Designing a minibinder against Mortierellaceae profilin

Target, profilin from Mortierellaceae: MSWQQYVDDTLIGSGKVAKAAILGHDGSIWASTPDFKIPPAEGQKLEQAFTSTDDIAANGLYLLSKKYIYLRKPQENVIYAREGSNGVVCYKSSQCVIIGYYDEHHSAGNCNQIVENLGDYLLAQGF

Starting binder: MSLEEKVLEALRKEFLGKKSFTVKEANEAMIKIAKKYDPEGKLMGKALYKVSKELKNSKLKKAFREAMPLFLQYMLEEAEKRKKKSQ

A model of the two together, with the target as the first chain:
Amino acid sequence: MSWQQYVDDTLIGSGKVAKAAILGHDGSIWASTPDFKIPPAEGQKLEQAFTSTDDIAANGLYLLSKKYIYLRKPQENVIYAREGSNGVVCYKSSQCVIIGYYDEHHSAGNCNQIVENLGDYLLAQGF
Amino acid sequence: MSLEEKVLEALRKEFLGKKSFTVKEANEAMIKIAKKYDPEGKLMGKALYKVSKELKNSKLKKAFREAMPLFLQYMLEEAEKRKKKSQ
């Protein structure tokens, strides 16, 4: 299975995630849906938020130039953020960051669960 | 030398300094090293991450990165074999 297949089959194929990306820790895009190509500078700033959420709590999390309101960090390596009815879950594994996006046609809980299940799977294998 | 150091050194010798390798060649080399030094797969993930940062050539970095999910599939298959033996 390729990194793109994780996006296309595991995340999008679940029916519970509207857009997704997998980023290297340097912000490089390893895989994404066509409409979710997050600029590397935004990925690099997201990477910093896993160490300290002070900046995104004060200023918001920017993905594709949209401001997401930081909600909480349910685990040290997981960030939830929301923009209106839409939102994201960001999961930091050893190798990469997995980002899932939900809109009004999907539930935050379902999207979060799918992304976190993939992240837990990768992390358990040292990825 | 510790097993962690042996795994990392083996990966460095295999991948650093090479002019080319394909995704398939990278995956096969990762499997060979795991079989020799880390059959339970506990050390490979961390070592692979370190080597990925040490690769300089963008084409080699991409091939190495794309081999990781193939190697992950191998590790899952090996973990299934261990579960069957311990049932």
């Amino acid at each position: 299975m390729s990194w793109q297949q994780y996006v296309d089959d595991t995340l999008i194929g679940s029916g519970k995630v509207a857009k997704a990306a997998i980023l290297g820790h340097d912000g490089s895009i390893w895989a994404s849906t066509p409409d979710f190509k997050i600029p590397p500078a935004e990925g690099q700033k997201l990477e910093q938020a896993f160490t300290s959420t002070d900046d995104i709590a004060a200023n918001g999390l920017y993905l594709l130039s949209k401001k997401y309101i930081y909600l909480r960090k349910p685990q040290e390596n997981v960030i939830y953020a929301r923009e209106g009815s839409n939102g994201v879950v960001c999961y930091k594994s050893s190798q990469c960051v997995i980002i899932g996006y939900y809109d009004e046609h999907h539930s935050a809980g379902n999207c979060n669960q799918i992304v976190e299940n993939l992240g837990d799977y990768l992390l358990a294998q040292g990825f | 030398m510790s097993l962690e150091e042996k795994v990392l050194e083996a990966l460095r010798k295999e991948f650093l300094g090479k002019k080319s390798f394909t995704v398939k060649e990278a995956n096969e080399a990762m499997i060979k090293i795991a079989k020799k030094y880390d059959p339970e797969g506990k050390l490979m993930g961390k070592a692979l991450y370190k080597v990925s940062k040490e690769l300089k050539n963008s084409k080699l970095k991409k091939a190495f990165r794309e081999a990781m999910p193939l190697f992950l599939q191998y590790m899952l298959e090996e973990a299934e074999k261990r579960k069957k033996k311990s049932q």

All structures and effects on binding are a prediction model's presumably reasonable guesses, not measurements.

1. L76Y ranks worse than the starting design, our first incumbent. Binder Leu76, in helix 4, rests against target Tyr121 and Gln125, whereas the tyrosine design cannot be placed reliably. The larger, more polar ring may fit poorly against this target helix.

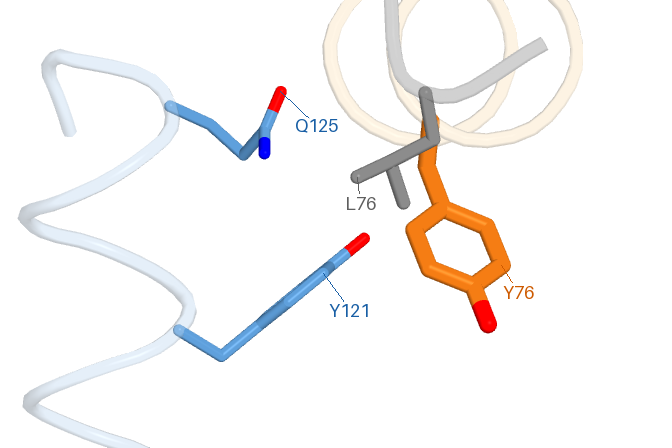
L76Y, with the old side chain in gray, the new one in orange, and target Tyr121 and Gln125 in blue. Only one of the repeated predictions is pictured each time, with dashes for its possible hydrogen bonds; the text counts only contacts that most of the models share.

2. Y49R/E77K is computed to be unfavorable. In the incumbent, Tyr49 of helix 3 touches target His25, while binder Glu77 has no consistent partner. Both mutations make the binder more positive, but its position becomes uncertain, and neither can be blamed individually.

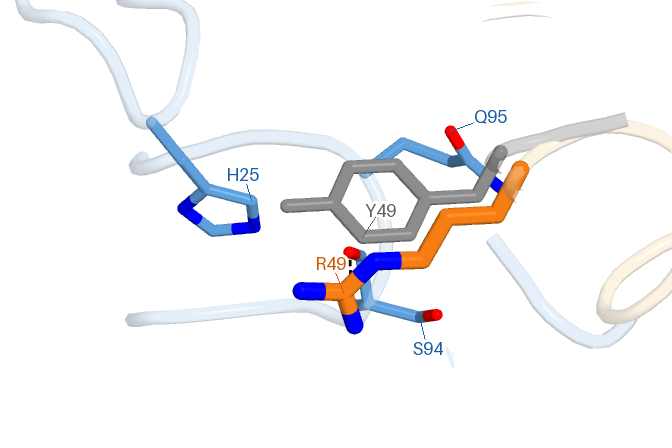
Y49R with target His25, Ser94 and Gln95.

3. L48Y ranks about level with the incumbent and is not kept. Binder Leu48, in helix 3, lies against target Phe127, while the tyrosine only grazes target Asp26. The contacts do not explain why losing a hydrophobic partner costs so little.

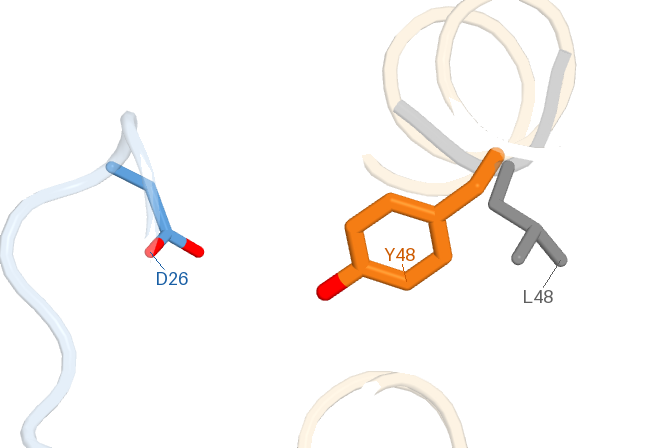
L48Y near target Asp26, with the old binder overlaid on the new pose.

4. L72K is inferior by the score. Binder Leu72, in helix 4, packs against target Gln125 and Phe127, and with lysine no dependable pose emerges. Burying a charged amine beside that phenyl ring is probably costly.

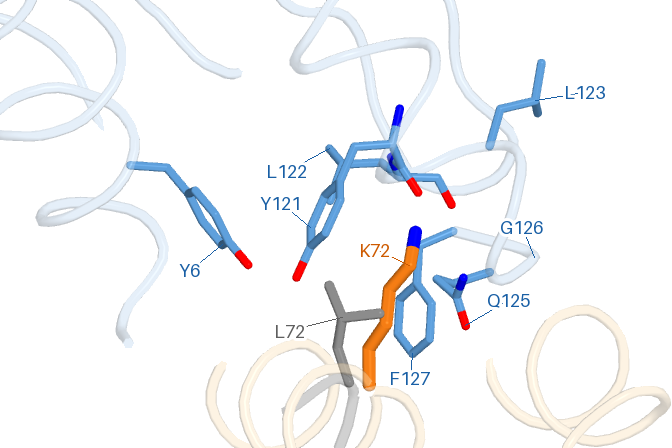
L72K overlaid on the earlier pose, among target residues including Tyr121, Gln125 and Phe127.

5. With N27E/R65P, the design ranks worse. Binder Asn27 has no steady target contact, but binder Arg65 leans on target Trp30 and hydrogen bonds through its backbone to target Trp3. Proline removes the long side chain and may distort helix 4, although the paired mutations and an uncertain pose leave the cause open.

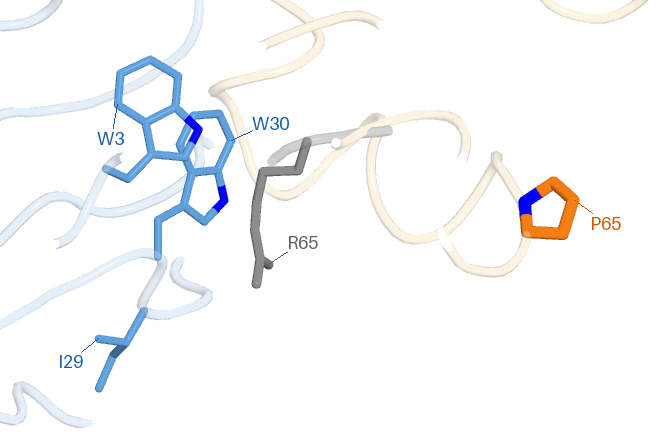
R65P overlaid on the earlier pose, with target Trp3, Ile29 and Trp30.

6. Y49R/P69M is computed to be unfavorable. It replaces the binder's tyrosine at target His25 and its compact proline at target Ser2 and Trp3 with long, flexible side chains, and no convincing complex results. Both designs with binder Arg49 fall behind, but neither isolates it.

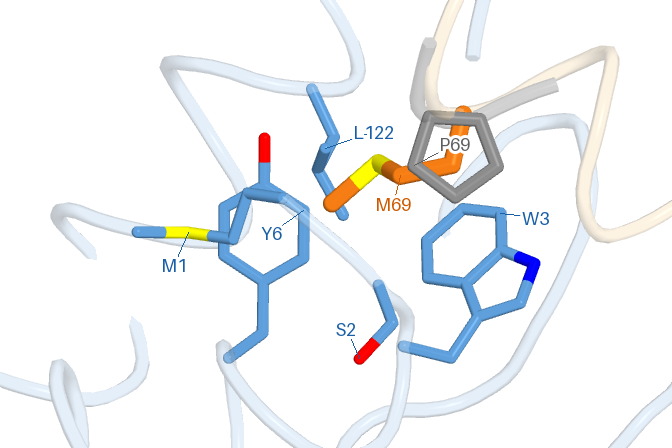
P69M overlaid on the earlier pose, near target Met1, Ser2, Trp3 and Tyr6.

7. L72W ranks worse than the incumbent. The binder's leucine packing at target Gln125 and Phe127 gives way to an unreliable pose. Hydrophobicity alone seems insufficient here, perhaps because the indole is too bulky.

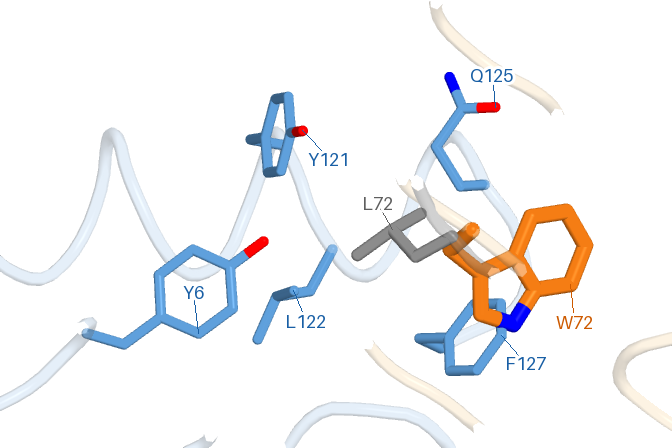
L72W overlaid on the earlier pose, near target Tyr121, Gln125 and Phe127.

8. G45E/L76F is inferior by the score. Binder Gly45 makes a backbone hydrogen bond to target Gln95, and binder Leu76 meets target Tyr121 and Gln125. The new design has no settled placement, which could reflect added charge at the first site or added bulk at either.

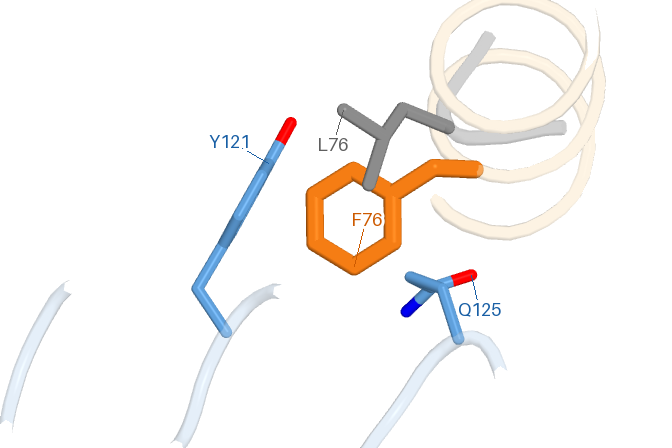
L76F overlaid on the earlier pose, with target Tyr121 and Gln125.

9. Y49T ranks better and becomes the incumbent. Where the tyrosine touched target His25, binder Thr49 sits against target Ser94 and Gln95, hydrogen bonding to Gln95 and to the backbone of target Gly126. Binder Ser52 also gains a bond to target Gln95, and binder Pro69 reaches target Met1, while binder Leu76 loses target Gln125. A short side chain with a hydroxyl plausibly lets helix 3 settle against this polar patch.

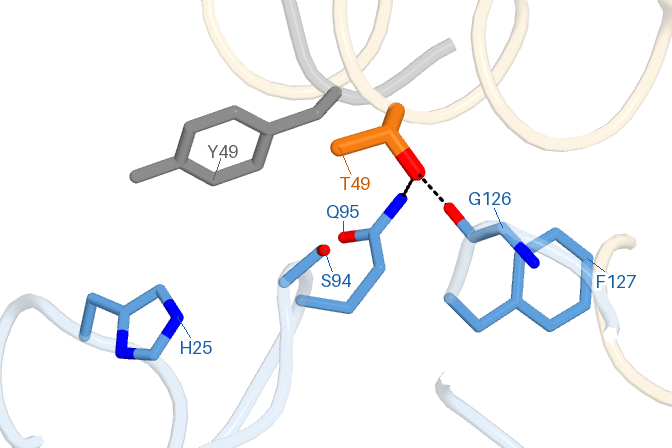
Y49T with target His25, Ser94, Gln95 and Gly126.

10. T49F ranks far worse than the new incumbent. Phenylalanine has no hydroxyl to offer target Gln95 or Gly126, and the pose becomes doubtful. This supports a preference for something small and polar at binder position 49.

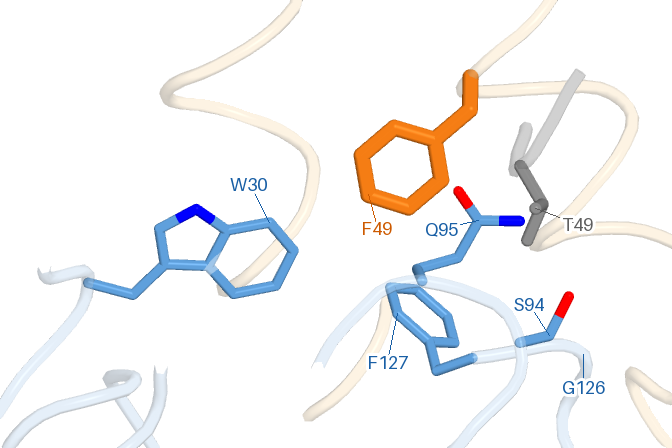
T49F with target Ser94, Gln95 and Gly126.

11. L48Y/Q73E is computed to be unfavorable. The binder adopts a different pose, its residue 48 trading packing on target Phe127 for a hydrogen bond to target Asp26. Binder Gln73 bonded to the backbone of target Met1, whereas the glutamate touches target Ser2 and Trp3 and bonds to the latter's backbone. New hydrogen bonds need not make a better arrangement.

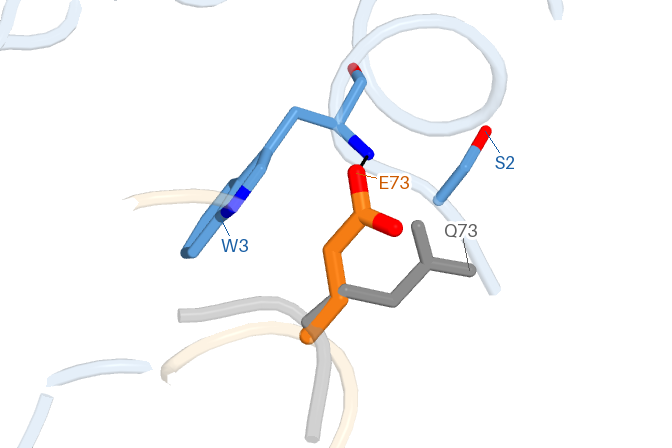
Q73E near target Ser2 and Trp3, with the old binder overlaid on the new pose.

12. L48Y/M68P is far superior by the score, and both mutations join Y49T in the incumbent. Binder Tyr48 keeps the leucine's contact with target Phe127 and adds target Gln95. Binder Met68 touched both, while the proline touches only Phe127. Binder Pro69 gains target Tyr6, and binder Phe71 gains target Phe127, although binder Thr49 retains only its hydrogen bond to target Gln95. The compact proline may make room for the tyrosine and tighten the fit around the phenyl ring. However, M68P is not tested alone, and L48Y was neutral in another background, so the credit belongs to the pair.

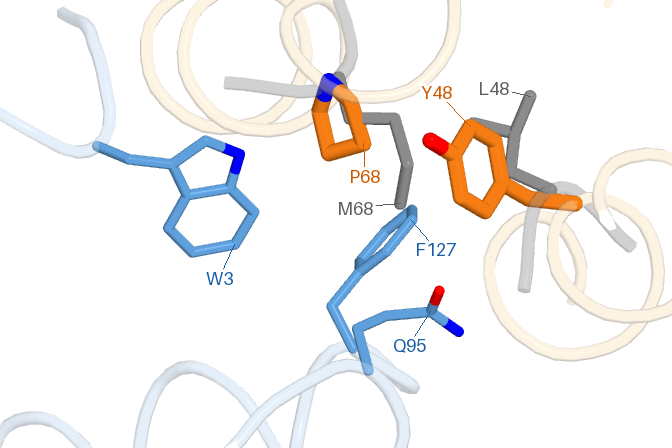
L48Y/M68P with target Trp3, Gln95 and Phe127.

13. For G45M/L76I, the computed effect is strongly unfavorable. In the incumbent, Gly45 skims target Gln95, Gln125, Gly126 and Phe127, while binder Leu76 brushes target Tyr121. The mutant cannot be positioned with confidence. Methionine may crowd the target's C-terminus, and the beta-branched isoleucine may suit helix 4 less well.

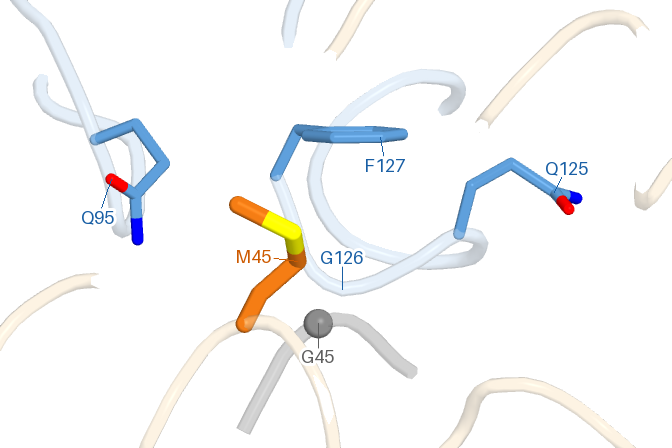
G45M with target Gln95, Gln125, Gly126 and Phe127.

14. P69A/L72F ranks far worse. Binder Ala69 keeps target Ser2, Trp3 and Tyr6 but loses target Met1, which binder Leu70 picks up. Binder Phe72 preserves the leucine's contacts and adds target Trp3, Tyr6 and Leu122. This broader packing does not explain the drop; crowding by the ring or loss of proline's rigidity might.

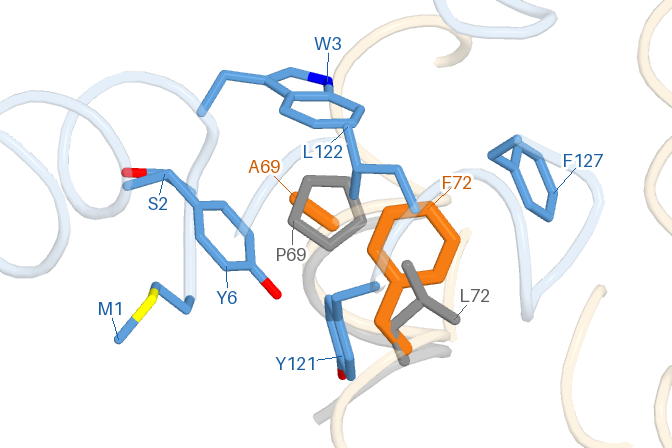
P69A/L72F with target Met1, Trp3, Tyr6, Tyr121, Leu122 and Phe127.

15. G45N is far inferior by the score. Unlike the lightly touching glycine, binder Asn45 presses on target Gly126 and Phe127 and hydrogen bonds to the backbone of Gly126. Since this mutation stands alone, we can infer that a side chain here probably obstructs close approach, even when it finds a partner.

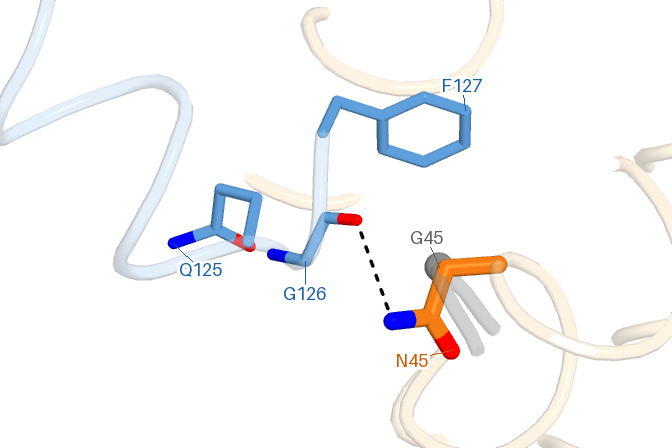
G45N with target Gln125, Gly126 and Phe127.

16. T49S leaves the ranking essentially unchanged, so threonine stays. Either binder residue hydrogen bonds to target Gln95, suggesting that the hydroxyl matters more than threonine's methyl group.

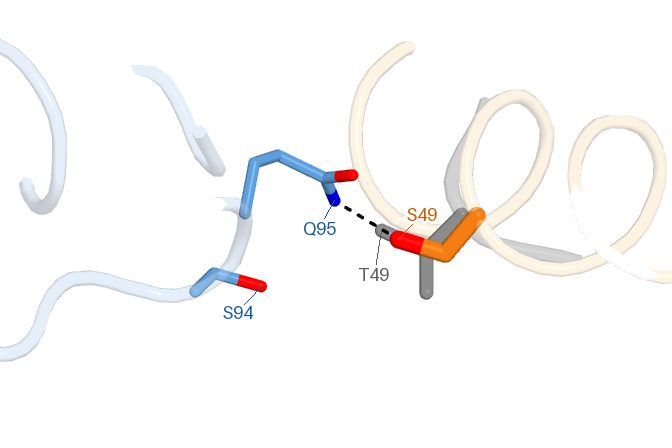
T49S with target Ser94 and Gln95.

17. Y48E/E66T is computed to be strongly unfavorable. Binder Tyr48 lies against target Gln95 and Phe127, whereas binder Glu66 only just reaches target Trp3 and Trp30. No trustworthy pose remains. Swapping an aromatic ring for a charge beside target Phe127 seems the likelier cause, though it is not isolated.

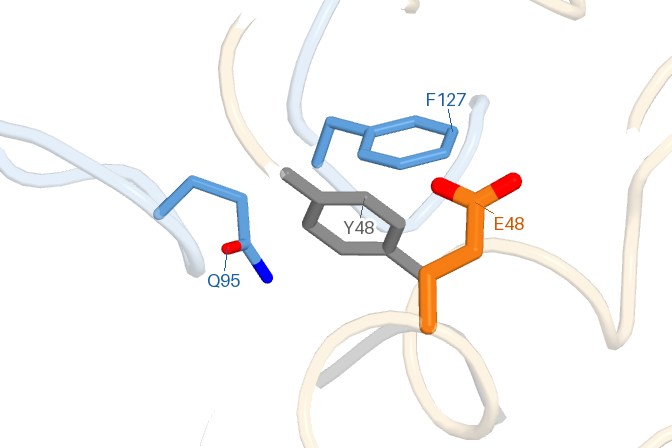
Y48E overlaid on the earlier pose, with target Gln95 and Phe127.

18. L70Y is about equal by the score and is not adopted. Binder Leu70 hardly meets target Met1, while the tyrosine packs against target Met1 and Ser2 and forms a backbone-to-backbone hydrogen bond with Met1. Extra contact with a potentially mobile chain end may be worth little.

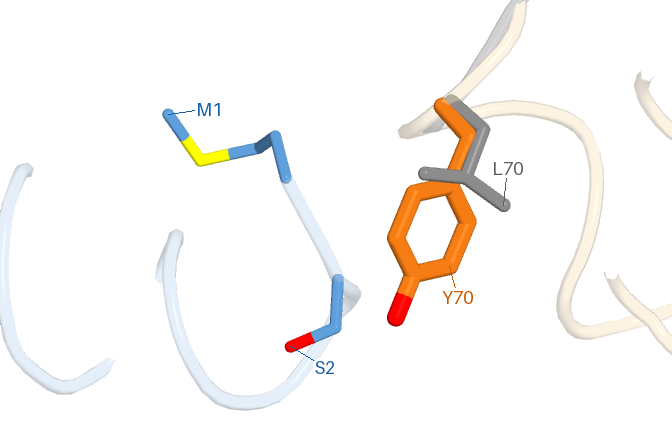
L70Y with target Met1 and Ser2.

19. G41P ranks far worse, and the incumbent stands. Binder Gly41 sits in a loop, in faint contact with target Gln125, and the proline design has no clear placement. The loop may need a backbone shape that proline cannot adopt.

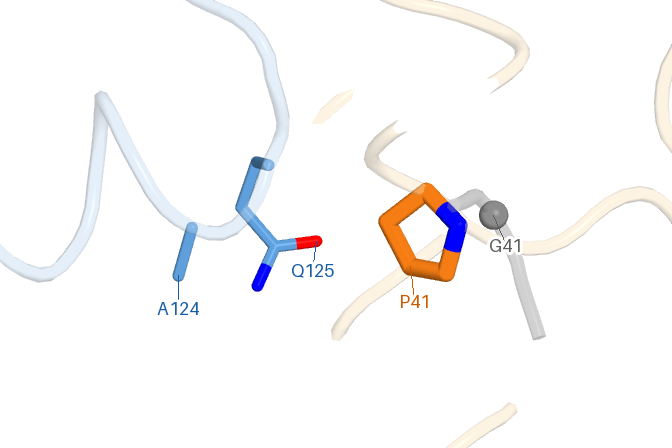
G41P with target Ala124 and Gln125.

The best design overall is design 12, carrying L48Y/Y49T/M68P. It ranks far better than the start, and its interface is predicted with confidence.

Final binder: MSLEEKVLEALRKEFLGKKSFTVKEANEAMIKIAKKYDPEGKLMGKAYTKVSKELKNSKLKKAFREAPPLFLQYMLEEAEKRKKKSQ

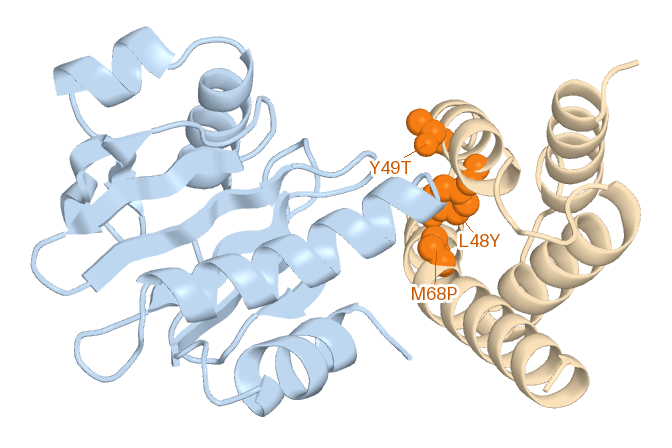
The final complex, with the target in pale blue, the binder in pale orange, and the L48Y/Y49T/M68P side chains as orange spheres.

The predictions favor a binder that surrounds target Phe127 with well-fitted aromatic and aliphatic side chains: Tyr48 from helix 3, and Pro68, Phe71 and Leu72 from helix 4, the first two supported as a pair. Binder Leu72 also engages target Tyr121 and Gln125, and this medium-sized hydrophobe is preferred to lysine or tryptophan. At binder position 49, threonine or serine supplies a small hydrogen-bonding partner for target Gln95. At the target's N-terminal end, binder Pro69 covers Met1, Ser2, Trp3 and Tyr6, flanked by binder Gln73 on target Met1 and binder Arg65 on target Trp3 and Trp30.

The predictions also favor keeping binder Gly41 and Gly45, and avoiding aromatic rings at binder positions 49 and 76 and, less certainly, a negative charge at 48. Against this target, predicted binding appears to depend more on close fit than on additional contacts.